Biochemist: The target is 6-carboxy-5,6,7,8-tetrahydropterin synthase from Bacteroidota.

Target sequence: MASRIKISLKNEMTAYFAFFQITVLTSLSMLSVTKIFRFEMAHALNGYQGPCRFIHGHSYELHVSICPVHTSHEYIPAPGILYDFKELKKLVQETVISRLDHHLVLSAEYMEKEKPQQTEENLFIMDAEPSAENLLLWIRHNLLIILPASIKLHALRLYETKDSYAEWRSE

Starting nanobody: QVQLVESGGGLVQAGDSLRLSCAASGRISFREPMGWFRQAPGKERERVASIFPSGDRTDYADSVKGRFTISRDNAKRTLYLQMNTLKPEDTAVYYCAAMSMSALLYWGQGTQVTVSS

Folding the sequences together gives this model.
Amino acid sequence: MASRIKISLKNEMTAYFAFFQITVLTSLSMLSVTKIFRFEMAHALNGYQGPCRFIHGHSYELHVSICPVHTSHEYIPAPGILYDFKELKKLVQETVISRLDHHLVLSAEYMEKEKPQQTEENLFIMDAEPSAENLLLWIRHNLLIILPASIKLHALRLYETKDSYAEWRSE
Amino acid sequence: QVQLVESGGGLVQAGDSLRLSCAASGRISFREPMGWFRQAPGKERERVASIFPSGDRTDYADSVKGRFTISRDNAKRTLYLQMNTLKPEDTAVYYCAAMSMSALLYWGQGTQVTVSS
């Protein structure tokens, strides 16, 4: 799903005020909370021109952002939280992190073509290349199934290095 | 190929029960969560229930809590939704959702549930 267009530029206040106010207020009124996860994973990318086609590892950082299903400007009732971070931790750990952390992730095509010696108990074979983009899609699809109906997945960001990340955002 | 096939829908009266089944074939992964979604006419698809791979943890939409029960049988590669005390508001096409081994999210073709008053 395409992400919502945000006003990222400092717009002059000479724009039509009603339209500008509606857009800005909608953007500024969205409450979200983020839990950050870190994991170590090795992978290789079949078909890549360069070093990434060989097995190598990264220290990944995953940001999981959630928001309310229904927008409200009122205080959140007791205990005042959108969702318990301990519960979010459990959901993401059990469905995502446990499958990736300390795993070697390779595509089925890579396994067929390169026929690496399988020595890892923690091998995860995907039918797609395990790029940051495809891992993020896998993570998104898992969370869309498992997250409670009371909250909505707002955004995901997966850093493969400190300087680069893949991102998905809801509208 | 990857297929999810829902069955068990039908036309029933309010207060009746139905049990939906979702048979998975091909490269559907039973190591990820699975869920039931529904879409009523003119509405967006909504998540009805979800279940962890172990079966130990489930979650339900508020509108169905206490009436619907999700379960899975990993040996039979089947997901279930027991729907009790059906209401006209439960009228929708019900979809099973699961991930393939390729990490793609799939829905079946859906099964129609119609609850008359």
């Amino acid at each position: 799903m395409a992400s919502r267009i945000k006003i990222s530029l400092k717009n002059e206040m000479t724009a039509y005020f009603a339209f500008f106010q509606i857009t800005v207020l909608t953007s500024l009124s969205m409450l979200s909370v983020t839990k950050i996860f870190r994991f170590e994973m090795a992978h290789a990318l079949n078909g890549y021109q360069g070093p990434c086609r060989f097995i190598h590892g990264h220290s990944y950082e995953l940001h999981v952002s959630i928001c309310p299903v229904h927008t409200s400007h009122e205080y959140i009732p007791a205990p005042g939280i959108l969702y318990d971070f301990k519960e979010l931790k459990k959901l993401v750990q059990e469905t995502v992190i446990s499958r990736l952390d300390h795993h070697l992730v390779l595509s089925a095509e890579y396994m067929e073509k390169e026929k690496p010696q399988q020595t890892e108990e923690n091998l995860f074979i995907m039918d797609a290349e395990p790029s940051a983009e495809n891992l993020l899609l896998w993570i998104r699809h898992n969370l869309l199934i498992i997250l409670p109906a009371s909250i909505k997945l707002h955004a995901l960001r997966l850093y493969e290095t400190k300087d680069s990340y893949a991102e998905w955002r809801s509208e | 190929q990857v297929q999810l096939v829902e069955s068990g829908g039908g036309l029933v009266q309010a207060g009746d029960s139905l049990r939906l089944s979702c048979a998975a074939s091909g490269r559907i992964s039973f190591r990820e969560p699975m869920g039931w979604f529904r879409q009523a006419p003119g509405k967006e698809r909504e998540r009805v229930a979800s279940i962890f791979p172990s079966g130990d943890r489930t979650d339900y939409a508020d509108s169905v809590k206490g009436r619907f029960t999700i379960s899975r049988d990993n040996a039979k590669r089947t997901l279930y939704l027991q729907m009790n005390t059906l209401k006209p508001e439960d009228t929708a096409v019900y979809y099973c959702a699961a991930m393939s081994m390729s990490a793609l999210l799939y829905w079946g073709q859906g099964t129609q549930v119609t609850v008359s008053s």

Structural biologist: All the structures and binding outcomes here are computed predictions, with nothing measured experimentally.

Biochemist: Numbering sequentially along each chain, how would you characterise the impact of the nanobody mutations p.Phe52Ile and p.Arg57Gln on the bound state?

Structural biologist: It is predicted to be destabilised, so the starting design remains the baseline. In CDR2, Phe52 rests against the target's Leu91, Glu94, Thr95 and Ile146, while Arg57 touches target Leu91 and forms a salt bridge with Glu87. The candidate cannot be placed reliably. Losing the aromatic ring, the charge or both may be responsible.

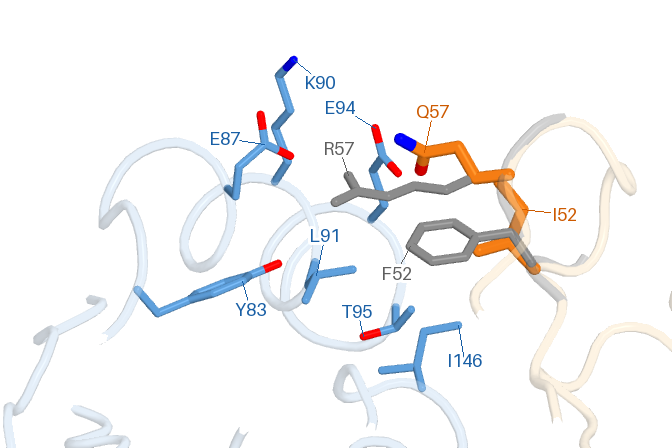
The p.Phe52Ile and p.Arg57Gln candidate is overlaid on the earlier pose near target Glu87, Leu91 and Ile146, with old side chains gray, new ones orange and target residues blue. Here and below, any dashes link polar atoms that lie close in one sampled model; the discussion ignores those that don't recur across predictions.

Biochemist: Is p.Ala98Leu a gain-of-affinity mutation?

Structural biologist: No, it reduces predicted affinity. Ala98 in CDR3 only grazes target Ile145, and with leucine the binding pose becomes uncertain. There may be too little room for a larger side chain.

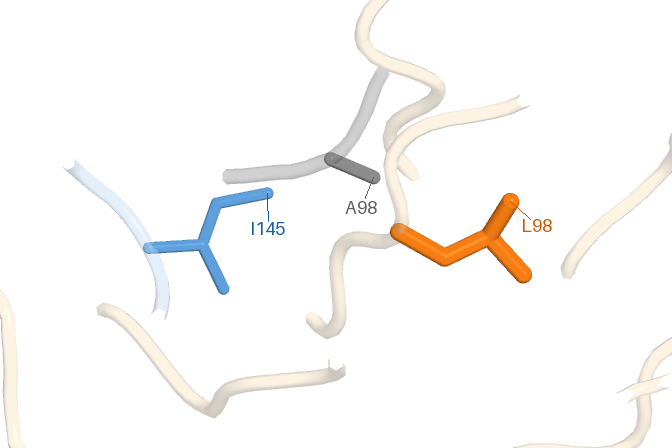
The p.Ala98Leu site is shown with target Ile145.

Biochemist: Is the p.Leu104Ala candidate worse at binding than the baseline?

Structural biologist: No, it is modelled as about equivalent, and the baseline stays. Leu104 in CDR3 just brushes target His141, and alanine just brushes target Asp127, so the leucine probably contributes little.

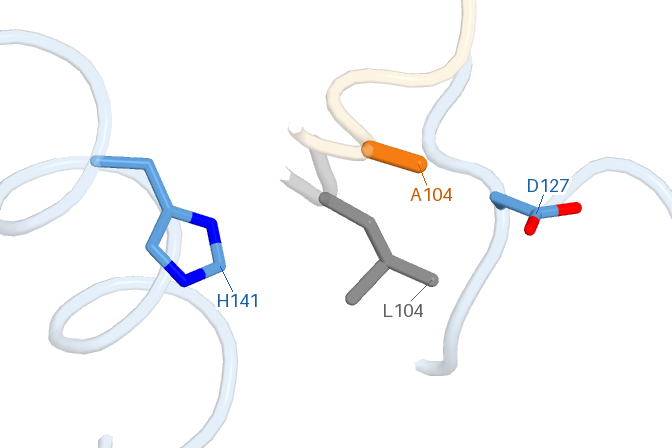
The p.Leu104Ala site is shown with target Asp127 and His141.

Biochemist: Can you tell me whether p.Asp59Ala improves affinity?

Structural biologist: Predicted affinity is about steady, so the mutation is not kept. Asp59 in CDR2 leans on target Pro148, whereas alanine makes no lasting contact. Framework Arg47 also leaves Pro148 but gains a hydrogen bond to the target's Ile151 backbone, and binder Arg31 no longer sits near the like charge of target Arg99. These changes may be minor or may cancel.

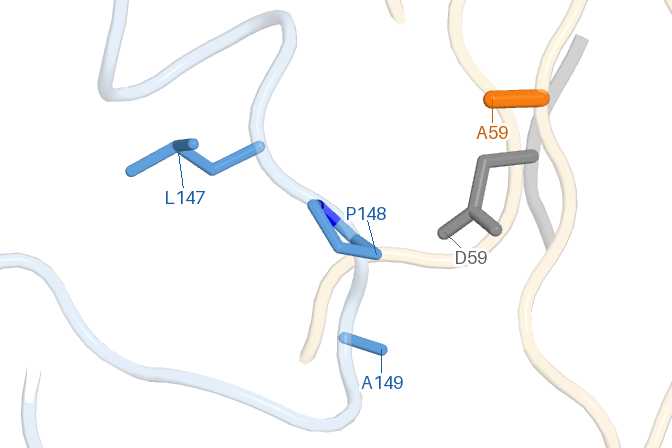
The p.Asp59Ala site is shown with target Leu147, Pro148 and Ala149.

Biochemist: What does p.Ser50Phe do to the bound state?

Structural biologist: It destabilises the modelled complex. Ser50 in CDR2 fits against target Ile145 and Ile146 and hydrogen-bonds to the Ile145 backbone. Phenylalanine gives no dependable pose. Although those neighbours are hydrophobic, the ring probably crowds them, and it has no hydroxyl to offer.

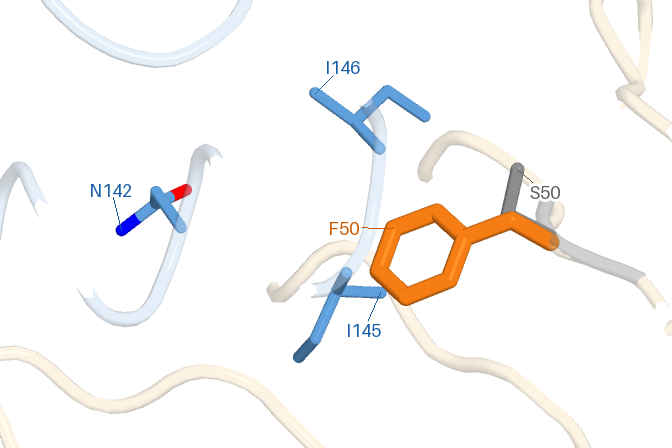
The p.Ser50Phe candidate is overlaid on the earlier pose beside target Asn142, Ile145 and Ile146.

Biochemist: Do p.Gly35Arg and p.Met99Phe together bring a gain in affinity?

Structural biologist: No, computed affinity falls. Gly35 in CDR1 scarcely reaches target Ile145, and Met99 in CDR3 lies against target Trp138, His141 and Asn142. The new contacts are uncertain. Arginine may force bulk and charge into a tight space, or the rigid ring may fit less well than flexible methionine.

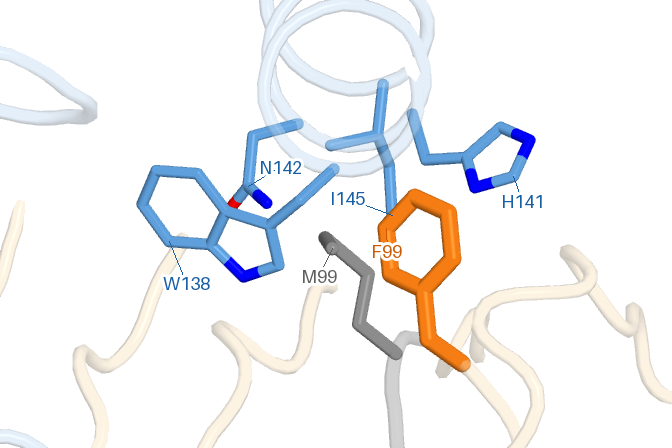
The p.Met99Phe site is shown with target Trp138, His141, Asn142 and Ile145.

Biochemist: Does the candidate with p.Pro33Gln and p.Phe52Met bind worse than the baseline?

Structural biologist: Yes, it is predicted to be far worse. Pro33 in CDR1 nestles against target Thr95, Asn142, Ile145 and Ile146, a patch partly shared with binder Phe52. No convincing pose emerges for the candidate. Trading both rings for flexible chains plausibly loosens the fit, though their effects cannot be separated.

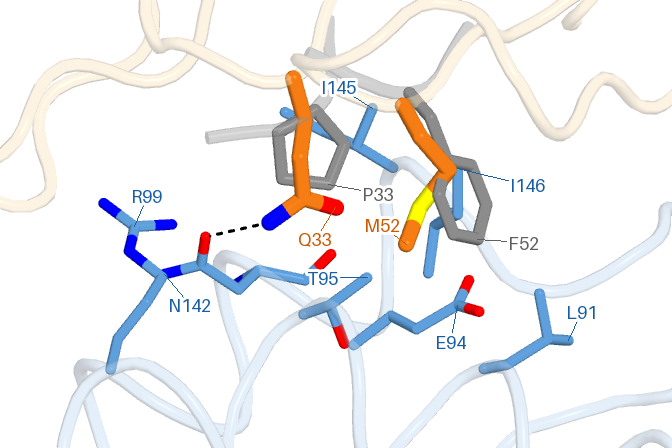
The p.Pro33Gln and p.Phe52Met sites are shown with target Leu91, Thr95, Ile145 and Ile146.

Biochemist: Does combining p.Glu32Ile with p.Leu105Tyr improve affinity?

Structural biologist: No, expected affinity drops. Glu32 in CDR1 forms a salt bridge with target Arg99 and both touches and hydrogen-bonds to target Trp138. Leu105 in CDR3 covers target His141 and Ile145. The candidate's placement is unresolved, but an isoleucine side chain cannot make those polar bonds, and tyrosine may be too large for its site.

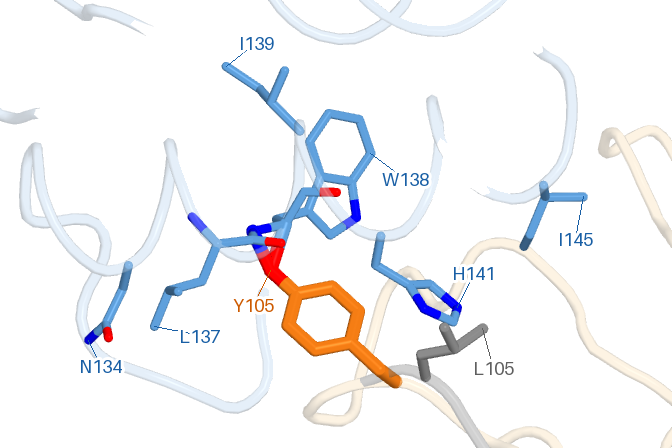
The p.Leu105Tyr site is shown with target Leu137, Trp138, His141 and Ile145.

Biochemist: How do p.Glu32Gln and p.Ser50Val affect the bound state?

Structural biologist: They are predicted to destabilise it, leaving no reliable pose. Glutamine can still hydrogen-bond but lacks the charge that pairs with target Arg99. Valine removes the hydroxyl and adds a branch where serine meets the target's Ile145 backbone. Either change could explain the result.

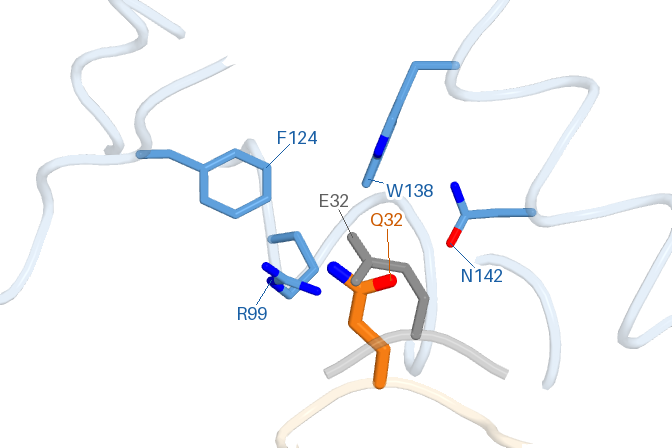
The p.Glu32Gln site is shown with target Arg99, Phe124, Trp138 and Asn142.

Biochemist: Is p.Asp59Ser a gain-of-affinity mutation?

Structural biologist: No, predicted affinity is essentially unchanged, and the baseline stands. Serine gives up aspartate's contact with target Pro148, as does binder Arg47. Binder Ser50 stops packing against target Ile145, and binder Arg31 is no longer close to target Arg99. With alanine also tolerated, Asp59 appears dispensable.

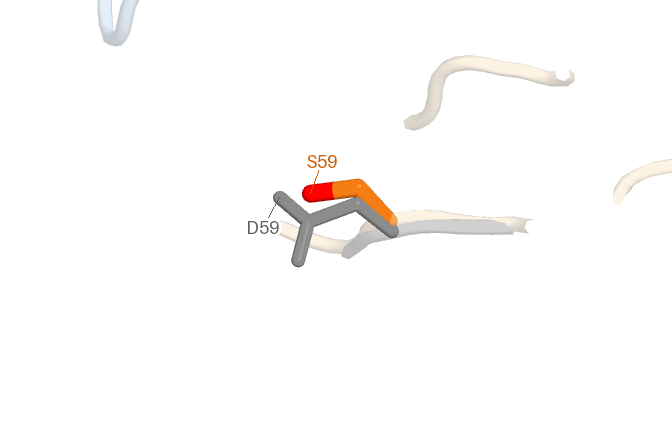
The p.Asp59Ser site is shown with the old binder overlaid on the new pose.

Biochemist: Is the p.Pro33Leu candidate a worse binder than the baseline?

Structural biologist: Yes, it is modelled as worse. Proline's seat against target Thr95, Asn142, Ile145 and Ile146 gives way to an uncertain pose. Since this mutation comes alone, it suggests that hydrophobicity is not enough here, and that proline's compact shape or backbone constraint matters.

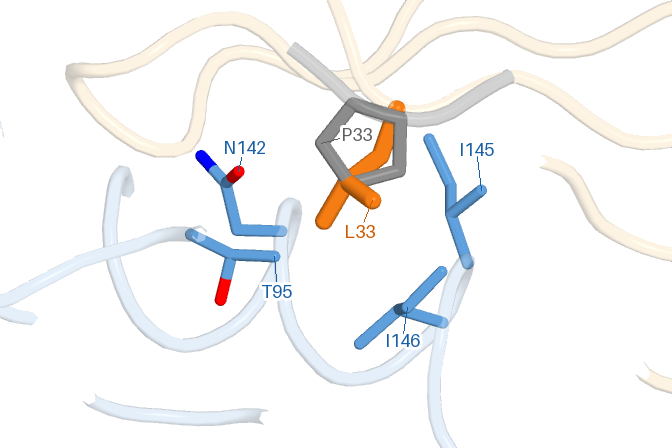
The p.Pro33Leu candidate is overlaid on the earlier pose beside target Thr95, Asn142, Ile145 and Ile146.

Biochemist: Can you say whether p.Pro33Phe with p.Ser102Arg improves affinity?

Structural biologist: Predicted affinity drops sharply. In the baseline, Pro33 sits against the target's helices and Ser102 in CDR3 touches target Asp127. Arginine might in principle pair with that aspartate, but there is no trustworthy pose to show it. Crowding at position 33 would fit the other proline replacements, although arginine could share the blame.

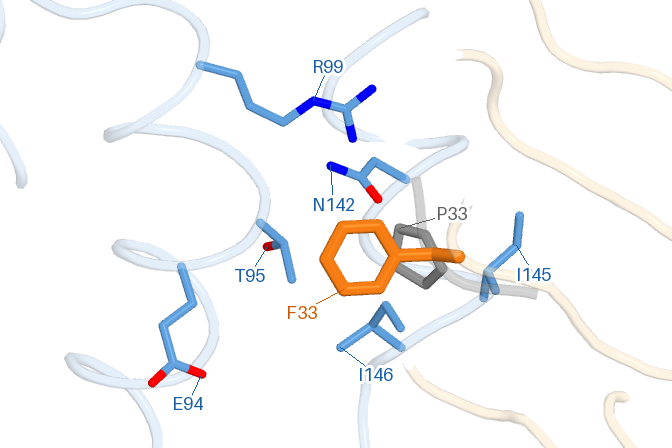
The p.Pro33Phe site is shown with target Thr95, Asn142, Ile145 and Ile146.

Biochemist: How would you characterise the impact of p.Glu32Asp and p.Ala103Val on the bound state?

Structural biologist: It is predicted to be greatly stabilised, and this candidate becomes the baseline. The shorter Asp32 keeps the salt bridge to target Arg99 and the hydrogen bond to Trp138, though not the packing against that ring. Val103 in CDR3 retains alanine's contact with target Trp138 and backbone hydrogen bond to His141, and also reaches target Met126. Binder Met101 gains a backbone-to-backbone hydrogen bond with target Asp127. A shorter acid and fuller hydrophobic packing may seat the loops better, but neither mutation can be credited alone.

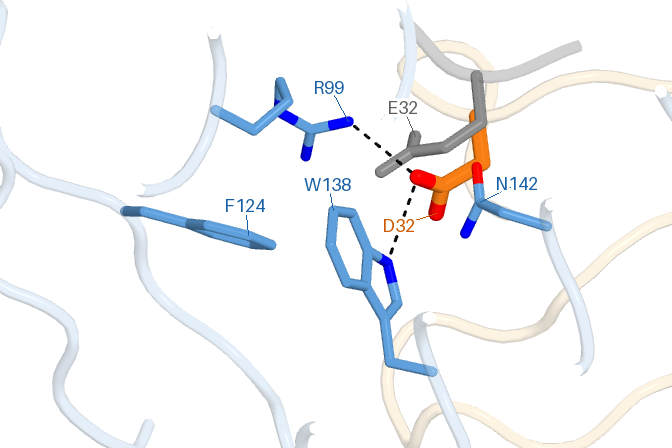
The p.Glu32Asp site is shown with target Arg99, Phe124, Trp138 and Asn142.

Biochemist: On that baseline, is p.Met99Ile a gain-of-affinity mutation?

Structural biologist: Yes, computed affinity improves, and the mutation is carried forward. Isoleucine keeps methionine's contacts with target His141 and Asn142 and exchanges Trp138 for Ile145. Binder Arg27 also gains packing against target Asp127. A compact, branched side chain seems to suit this helical surface.

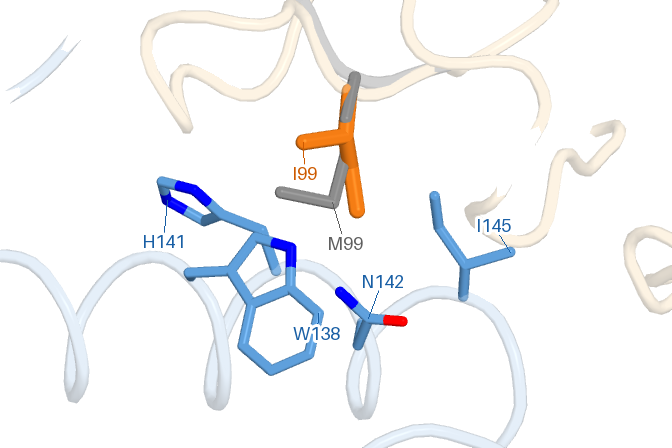
The p.Met99Ile site is shown with target Trp138, His141, Asn142 and Ile145.

Biochemist: Does adding p.Leu104Asn make binding worse than in this new baseline?

Structural biologist: No, predicted binding is better, so it is kept. Asparagine, like leucine, only skims target His141. Binder Arg47 loses packing against target Leu147 and a hydrogen bond to the Ile151 backbone, and binder Asp59 leaves target Pro148. These contacts do not explain the gain.

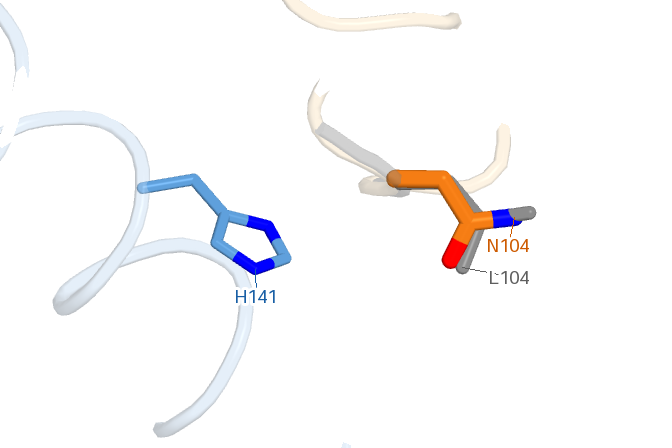
The p.Leu104Asn site is shown with target His141.

Biochemist: Which design is best overall?

Structural biologist: The one combining p.Glu32Asp, p.Met99Ile, p.Ala103Val and p.Leu104Asn. It is predicted to bind far better than the starting nanobody, with a confidently modelled interface.

Final sequence: QVQLVESGGGLVQAGDSLRLSCAASGRISFRDPMGWFRQAPGKERERVASIFPSGDRTDYADSVKGRFTISRDNAKRTLYLQMNTLKPEDTAVYYCAAISMSVNLYWGQGTQVTVSS

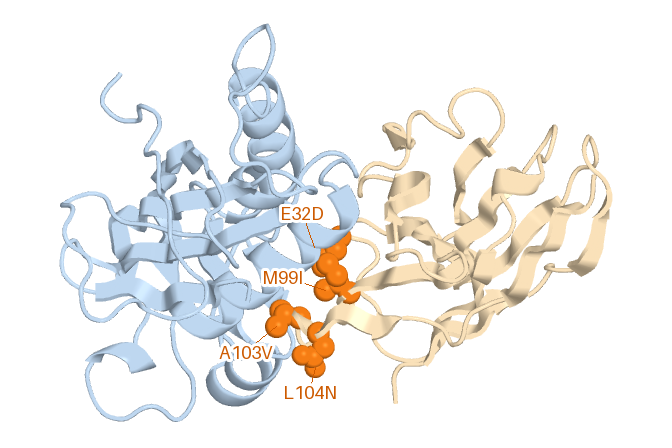
The final complex is shown with the target pale blue, the binder pale orange and the side chains that differ from the start as orange spheres.

Biochemist: What does this target want from a binder?

Structural biologist: The predictions favor closely fitted hydrophobic residues on the target helix bearing Trp138, His141, Asn142, Ile145 and Ile146. The binder supplies Pro33, Phe52, Ile99, Val103 and Leu105, with Phe52 also reaching target Thr95 and Val103 reaching target Met126. Single mutations support proline at 33 and isoleucine at 99, while evidence for the others comes from pairs.

Around that core, they favor an acid at binder position 32, aspartate in the best design, facing target Arg99 and Trp138. Binder Arg27 and Arg57 form salt bridges with target Asp127 and Glu94 respectively, and binder Met101 and Val103 add backbone hydrogen bonds. Binder position 59 tolerates alanine or serine, and asparagine is favored at 104 for unclear reasons.

The predictions argue against replacing Pro33 or putting bulky side chains at binder positions 50 and 98. Less certainly, because those mutations come in pairs, they disfavor removing the charge at 32 or 57, losing the ring at 52, arginine at 35 or 102, and aromatic residues at 99 or 105.